Our target is phosphoheptose isomerase from a Gemmatimonadota bacterium, and this is the sequence we work with: MRPGNASVAVEEPSPAAPEDPLRAVGRARFERSCSVPAAFFEERSDDVSRACWEMARRFSRGGRLLAFGAGPAGASDADHVAVEFVHPVIVGKRALPALALEDDLAERVRLLGSADDVAMAIDSRGDSPDVQAALAVAADRGLLTVALAGPGLADPSRWDHAFVVAEEDPWVVQETLETLYHVLWELVHVFFDHEGLL
The binder is an 89-residue minibinder, and this is the starting design, our first parent: SELVYLAPAIYLPGFVAVLKNEAKHPNPKLARKTKKELKEIDDKYMDKMEKAESDEEIEKLLAENEKEVDEALAKMEKEAEKADAEAAN
Every structure and every verdict on binding you will hear about is computed, not measured, so whether any of these designs really binds is unknown.

We begin with P26G + E50A. The prediction makes this binder far less sticky toward the target than the parent. P26 sits in the loop between the binder's first two helices and has no steady target contact in the parent. E50, on helix 2, rests against the target's H194 and L197. With both edits in, the model no longer settles on a way to dock the binder. Glycine is much more flexible than proline, so a looser loop may contribute, but the two edits arrive together and we cannot divide the blame. The parent stays.

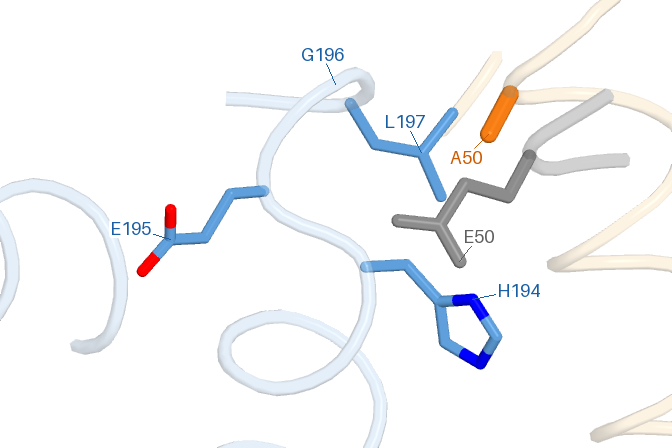
Close-up of E50A, with the old side chain in gray, the new one in orange and the target's H194, E195, G196 and L197 in blue. The close-ups each come from a single predicted structure, whose polar contacts are dashed; a bond that most other predictions lack is treated as absent in the text.

Next, V4L + E22M, both on helix 1. One would expect this design to bind the target more weakly than the parent. V4 starts out packed against the target's L197, while E22 touches nothing steadily. In the new model the whole binder sits differently: L4 has only a slight contact with the target's R57, and M22 now lies against the target's F41. So one greasy contact is given up and another appears. Valine and leucine are close cousins, and the contacts don't tell us why the pose moves. The parent stays.

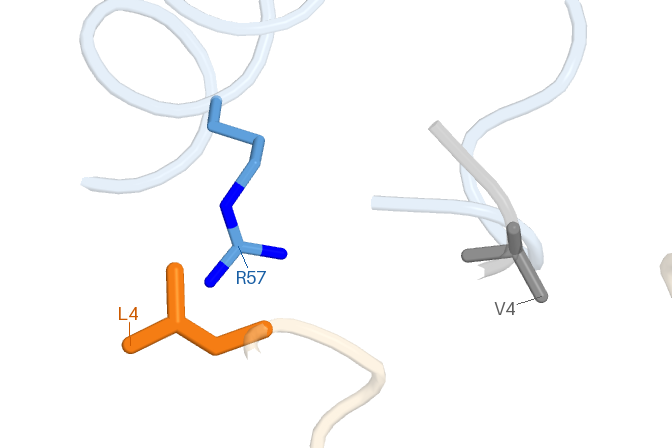
Close-up of V4L, with the old binder laid onto the new pose and the target's R57 drawn.

Now Y5R + L12Y + L19I, three edits along helix 1. Binding is what we examine, and the predicted result is a large loss relative to the parent. Y5 does a lot in the parent: its backbone hydrogen-bonds to the target's S49, and its side chain hydrogen-bonds to R50 and packs near W53. L12 nestles against the target's S45, V48 and L187, and L19 makes light contact with C34, P37 and A38. After the edits, no dependable docking is left to inspect. One plausible reason is that arginine puts a positive charge close to the target's own R50, though three edits at once leave that unproven. The parent stays.

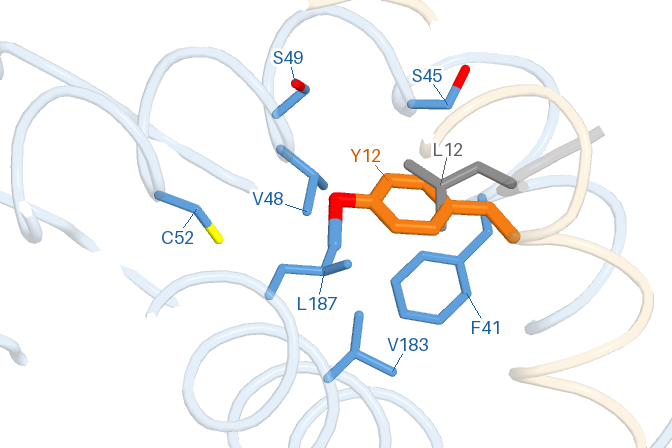
Close-up of L12Y, with the target's F41, S45, V48, S49, C52, V183 and L187 drawn.

The next design carries V16A + L19A + A23E. Introduced into the parent, these edits make predicted binding decline sharply. All three positions lie on helix 1. V16 packs on the target's A38, F41 and E42; L19 and A23 are lighter neighbors, both near C34. In the new design the model can't place the binder with any assurance. Alanine is smaller than valine or leucine, so a likely factor is lost greasy surface, but A23E adds a charge at the same time and the effects can't be separated. The parent stays.

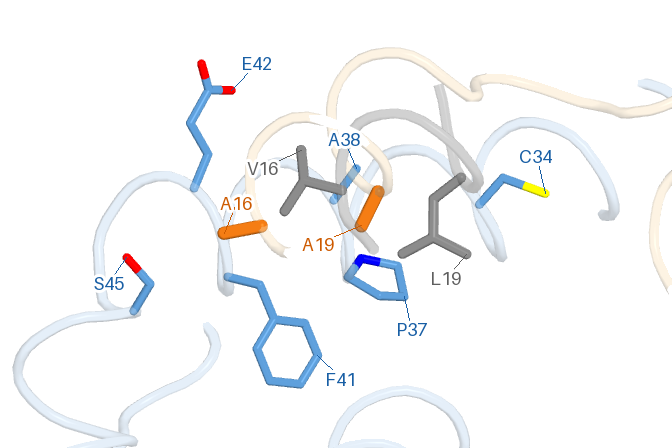
Close-up of V16A and L19A, with the variant laid onto the earlier design's pose and the target's C34, P37, A38, F41, E42 and S45 drawn.

Then V4A + L12K + E50D. In summary, a severe setback, as predicted. V4 packs on the target's L197, L12 on S45, V48 and L187, and E50 on H194 and L197, so this design touches both helices at once. The docking prediction falls apart. A lysine among the hydrophobic V48 and L187 looks costly, since a charge is poorly suited to greasy surroundings, but this design alone can't pin the loss on it. The parent stays.

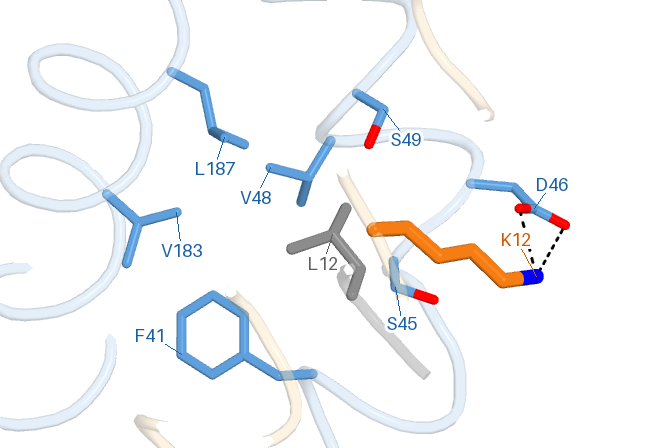
Close-up of L12K, with the target's F41, S45, D46, V48, S49, V183 and L187 drawn.

Next comes P13R + K36A. This design's engagement with the target likely intensifies, and by a wide margin. P13, on helix 1, has no steady contact in the parent. R13 hydrogen-bonds to the target's S45 and forms a salt bridge with D46. K36, on helix 2, touches nothing steadily before or after its change to alanine. Elsewhere, V4 gains contact with the target's W53, L12 gains V183, and D43 hydrogen-bonds to H194, while Y5 loses its hydrogen bond to R50. The opposite charges of R13 and D46 offer a natural explanation, though K36A is never tested apart from it. Both edits carry forward, and this is the new parent.

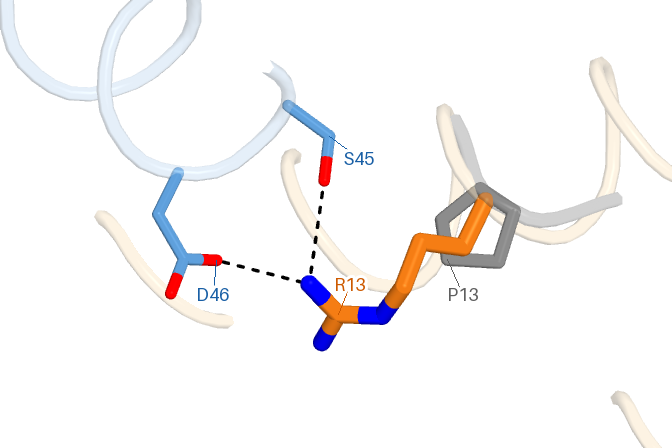
Close-up of P13R, with the target's S45 and D46 drawn.

Now L12K by itself. The prediction renders the binder far less sticky toward the target. L12 in this parent packs on the target's S45, V48, V183 and L187, a largely hydrophobic set. With lysine there, the model again loses hold of a definite pose. This time nothing else has changed, so the loss belongs to this edit, and the probable reason is a charged side chain where a greasy one had been. The parent stays.

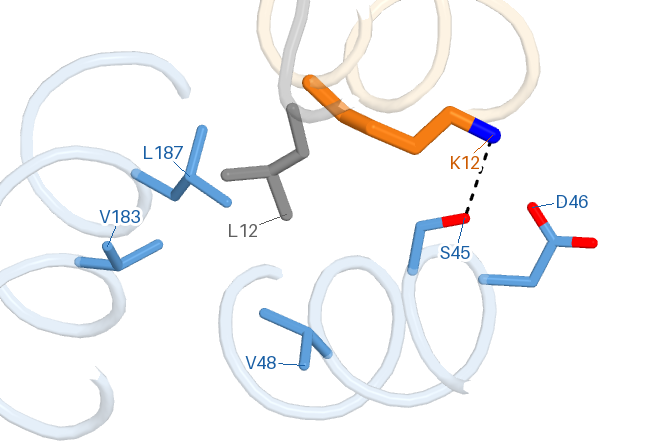
Close-up of L12K, with the target's S45, D46, V48, V183 and L187 drawn.

Next, V16E, one turn further along helix 1. One would expect it to bind the target more weakly than the parent. V16 packs on the target's A38, F41 and E42, and E16 still reaches all three. What differs is the charge: a glutamate now sits near the target's E42, and two negatives repel, which probably explains the loss. There are side effects too. R13 loses its hydrogen bond to S45, and D43 loses the one to H194, while E22 picks up contact with C34. The parent stays.

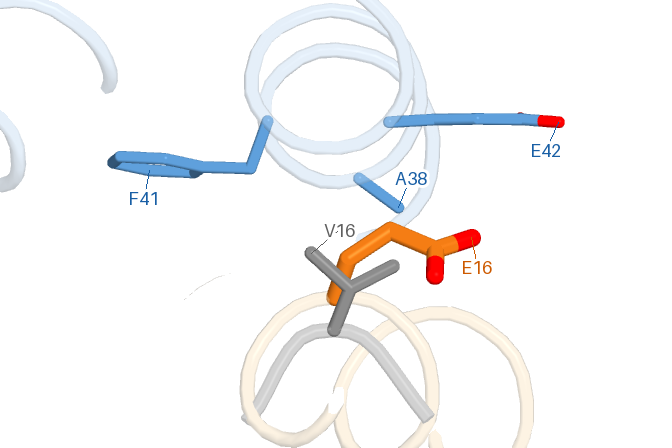
Close-up of V16E, with the target's A38, F41 and E42 drawn.

Then E22Q, near the end of helix 1. Binding is again what we examine, and the predicted result is a gain over the parent. E22 has no steady contact; Q22 brushes the target's F30 and C34. The swap removes a negative charge and keeps a similar shape. Elsewhere, Y5 regains its hydrogen bond to the target's R50 and P8 reaches V190 and L197, while E2 and V4 let go of W53. These are modest rearrangements in both directions, and they don't clearly explain the gain. E22Q carries forward into the new parent.

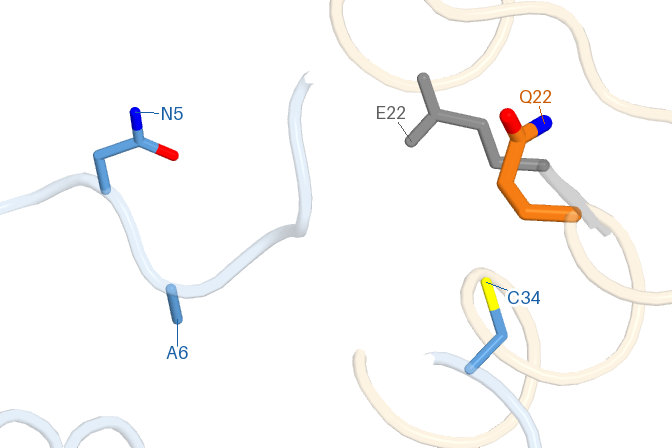
Close-up of E22Q, with the target's N5, A6 and C34 drawn.

The next design is P26M + K35E. With these edits in the parent, predicted binding declines. P26, in the loop, now packs on the target's F30, and M26 keeps that contact and adds R27. K35, on helix 2, has no steady contact, but E35 comes near the target's E186. That pairing of like charges may be the problem, since the loop position seems to lose nothing. Still, P8 also shifts, giving up V190 and L197 for L187, and the edits aren't separated. The parent stays.

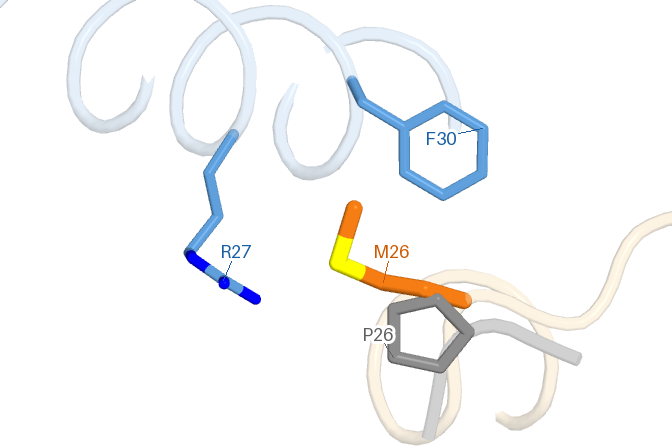
Close-up of P26M, with the target's R27 and F30 drawn.

Now P8E + L19Y + M49F. In summary, a large setback by prediction. P8, on helix 1, packs on the target's V190, F191 and L197; E8 keeps the first two and drops L197. L19 packs on C34, P37 and A38; Y19 gives up P37 but hydrogen-bonds to the backbone of C34. On helix 2, M49 has a faint contact with L197, and F49 makes a fuller one. So two of the edits gain something locally. The likeliest culprit is E8, a charge placed against hydrophobic residues, but that stays a guess. The parent stays.

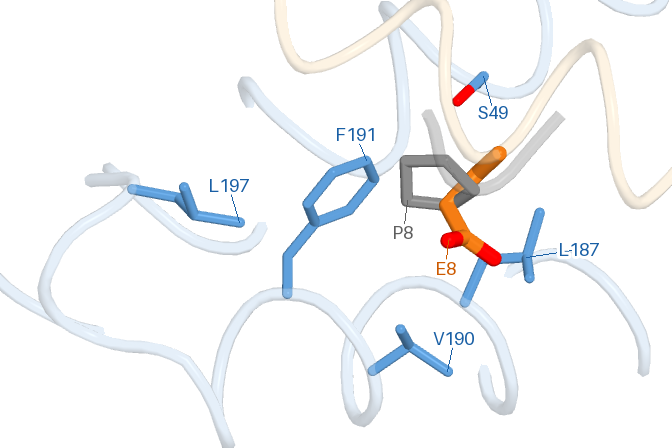
Close-up of P8E, with the target's S49, L187, V190, F191 and L197 drawn.

Next, F15L + M49I + V69T. This design's engagement with the target likely intensifies. F15, on helix 1, packs on the target's F41 and T179, and the smaller L15 keeps only F41. I49 touches L197 as lightly as methionine did, and position 69, out on helix 3, has no steady contact either way. Y5 also loses its hydrogen bond to R50, P8 loses L197, and V16 loses A38. On contacts alone this looks like a retreat, so the contacts don't explain the gain, and we can't say which edit brings it. All three carry forward into the new parent.

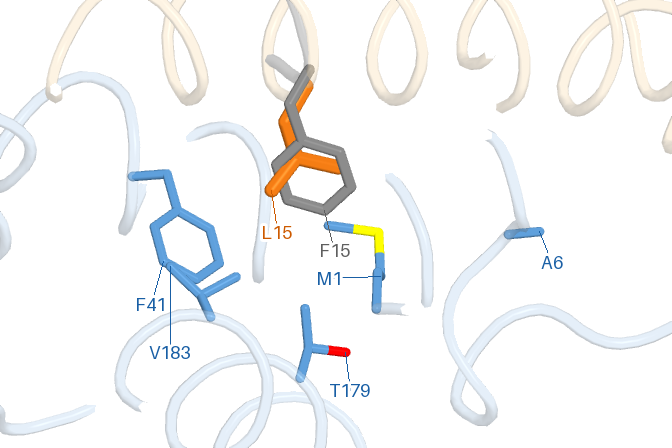
Close-up of F15L, with the target's M1, A6, F41, T179 and V183 drawn.

L12K comes back, alone, in this newer parent. The prediction again makes the binder far less sticky toward the target. L12 now packs on the target's F41, S45, V48, V183 and L187. This time the model does place the lysine, and K12 still touches all of those except V48. Contact is mostly kept, yet the predicted loss is large, which fits the idea that the charge is what this greasy pocket tolerates poorly. The parent stays.

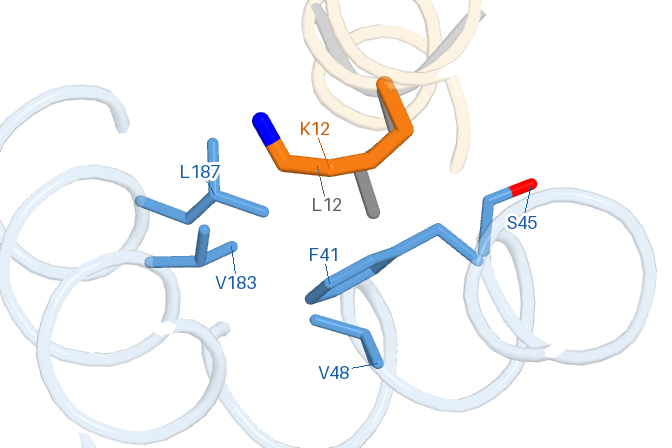
Close-up of L12K, with the target's F41, S45, V48, V183 and L187 drawn.

Next, K20D + A36N + E50L. One would expect this design to bind the target much more weakly than the parent. K20, on helix 1, forms a salt bridge with the target's E42; D20 loses it and merely grazes A38. E50, on helix 2, packs on H194 and G196, and its side chain hydrogen-bonds to the backbone of E195 and G196. L50 keeps only H194, as leucine can't hydrogen-bond through its side chain. Position 36 stays out of contact. Lost polar partners at 20 and 50 probably matter, in proportions we can't tell. The parent stays.

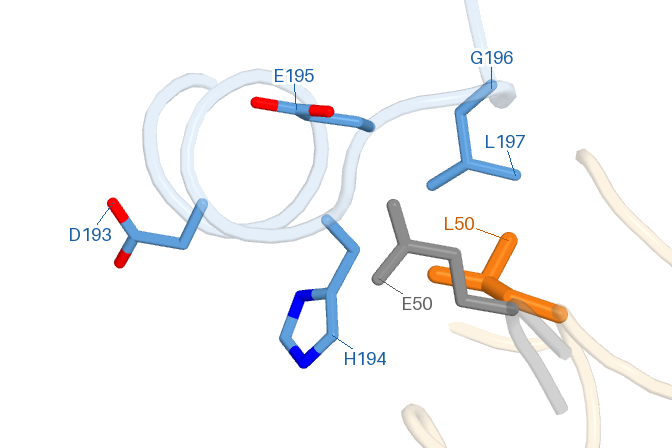
Close-up of E50L, with the target's D193, H194, E195, G196 and L197 drawn.

Now Q22P + N27K. The predicted result is a loss relative to the parent. Q22 touches the target's F30 and C34 lightly, and P22 has no steady contact. N27, in the loop, has none before or after. The pose shifts: Y11 loses V190, L15 loses F41 and L19 loses C34, while V4 gains W53 and Y5 gains S49. Proline tends to disrupt helices, and position 22 is on one, so that may be the cause, with N27K not ruled out. The parent stays.

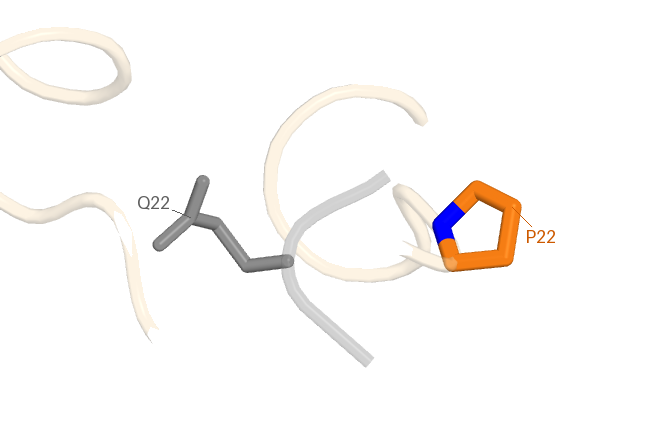
Close-up of Q22P, with the old binder laid onto the new pose and no target residue close enough to be drawn.

Then K35D, a single edit on helix 2. Introduced into the parent, it leaves predicted binding about where it was. K35 only grazes the target's S7, and D35 has no steady contact. A full reversal of charge costs little here, presumably because so little was resting on this side chain. With no gain to carry forward, the parent stays.

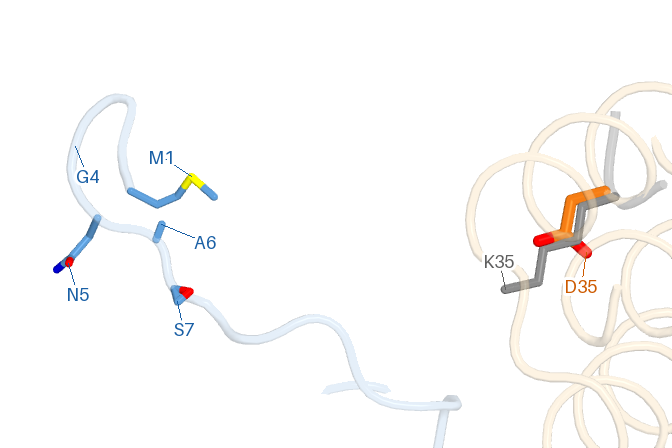
Close-up of K35D, with the target's M1, G4, N5, A6 and S7 drawn.

Next, Y11D + N27A. In summary, a large setback, as predicted. Y11, on helix 1, packs on the target's L187 and V190, and N27 has no steady contact. With the edits, the model offers no trustworthy docking. Aspartate is small and charged where a broad aromatic ring met two hydrophobic residues, which is a reasonable suspect, though N27A comes along with it. The parent stays.

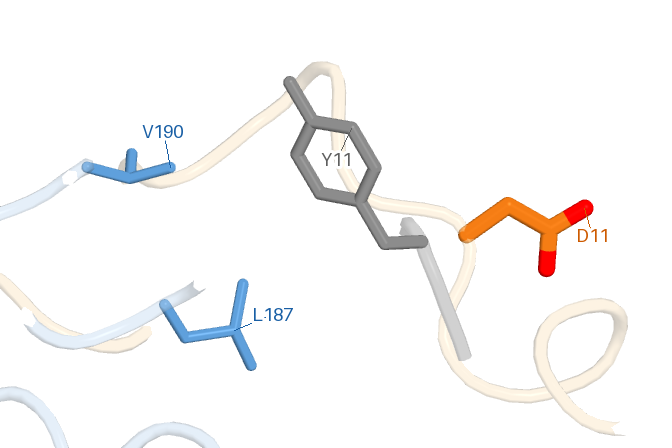
Close-up of Y11D, with the target's L187 and V190 drawn.

And now L19V + R32L + E50R. This design's engagement with the target likely fades. L19 packs on the target's C34, P37 and A38, and V19 has no steady contact. Position 32, on helix 2, touches nothing either way. E50 loses its hydrogen bonds to the backbone of E195 and G196, and R50 packs on G196 and L197 instead. The pose shifts as well, and L15 lets go of F41. The shorter valine may simply reach less far, but E50R changes at the same moment. The parent stays.

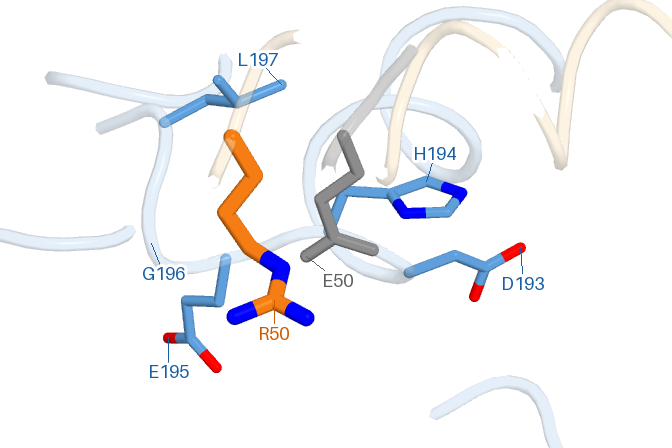
Close-up of E50R, with the target's D193, H194, E195, G196 and L197 drawn.

That leaves the parent with P13R, K36A, E22Q, F15L, M49I and V69T as the best design overall, predicted to bind far better than the start: SELVYLAPAIYLRGLVAVLKNQAKHPNPKLARKTKAELKEIDDKYMDKIEKAESDEEIEKLLAENEKETDEALAKMEKEAEKADAEAAN

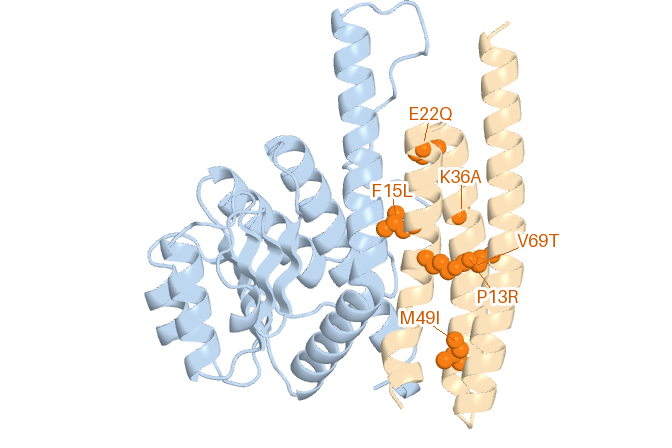
The whole final complex, with the target in pale blue, the binder in pale orange and the side chains that differ from the start as orange spheres.

So what does this target want from a binder? The predictions favor a greasy stripe down helix 1. L12 is its clearest member: lysine there is heavily penalized twice on its own, and both lysine and tyrosine sit in losing combinations. V16 should stay uncharged, since glutamate alone weakens predicted binding beside the target's E42. P8, Y11 and L19 also meet mostly hydrophobic surface, and every change tried there lands in a losing design, though always with company. Leucine at 15 is acceptable within a winning trio.

Around that stripe, the predictions favor matched polar groups: a positive charge at 20 facing the target's E42, and glutamate at 50 for the backbone of E195 and G196. Alanine, aspartate, leucine and arginine at 50 all appear in losing designs, but never alone. Arginine at 13 arrives with a large gain, shared with K36A, yet its contacts with S45 and D46 are not among the firm ones in the final model, so hold that lesson loosely. At 22, glutamine is favored over glutamate.

What to avoid, then, is charge in the greasy stripe, negative charge near the target's E42, and, more tentatively, proline within helix 1 at 22. Position 35 is more forgiving: aspartate there changes little.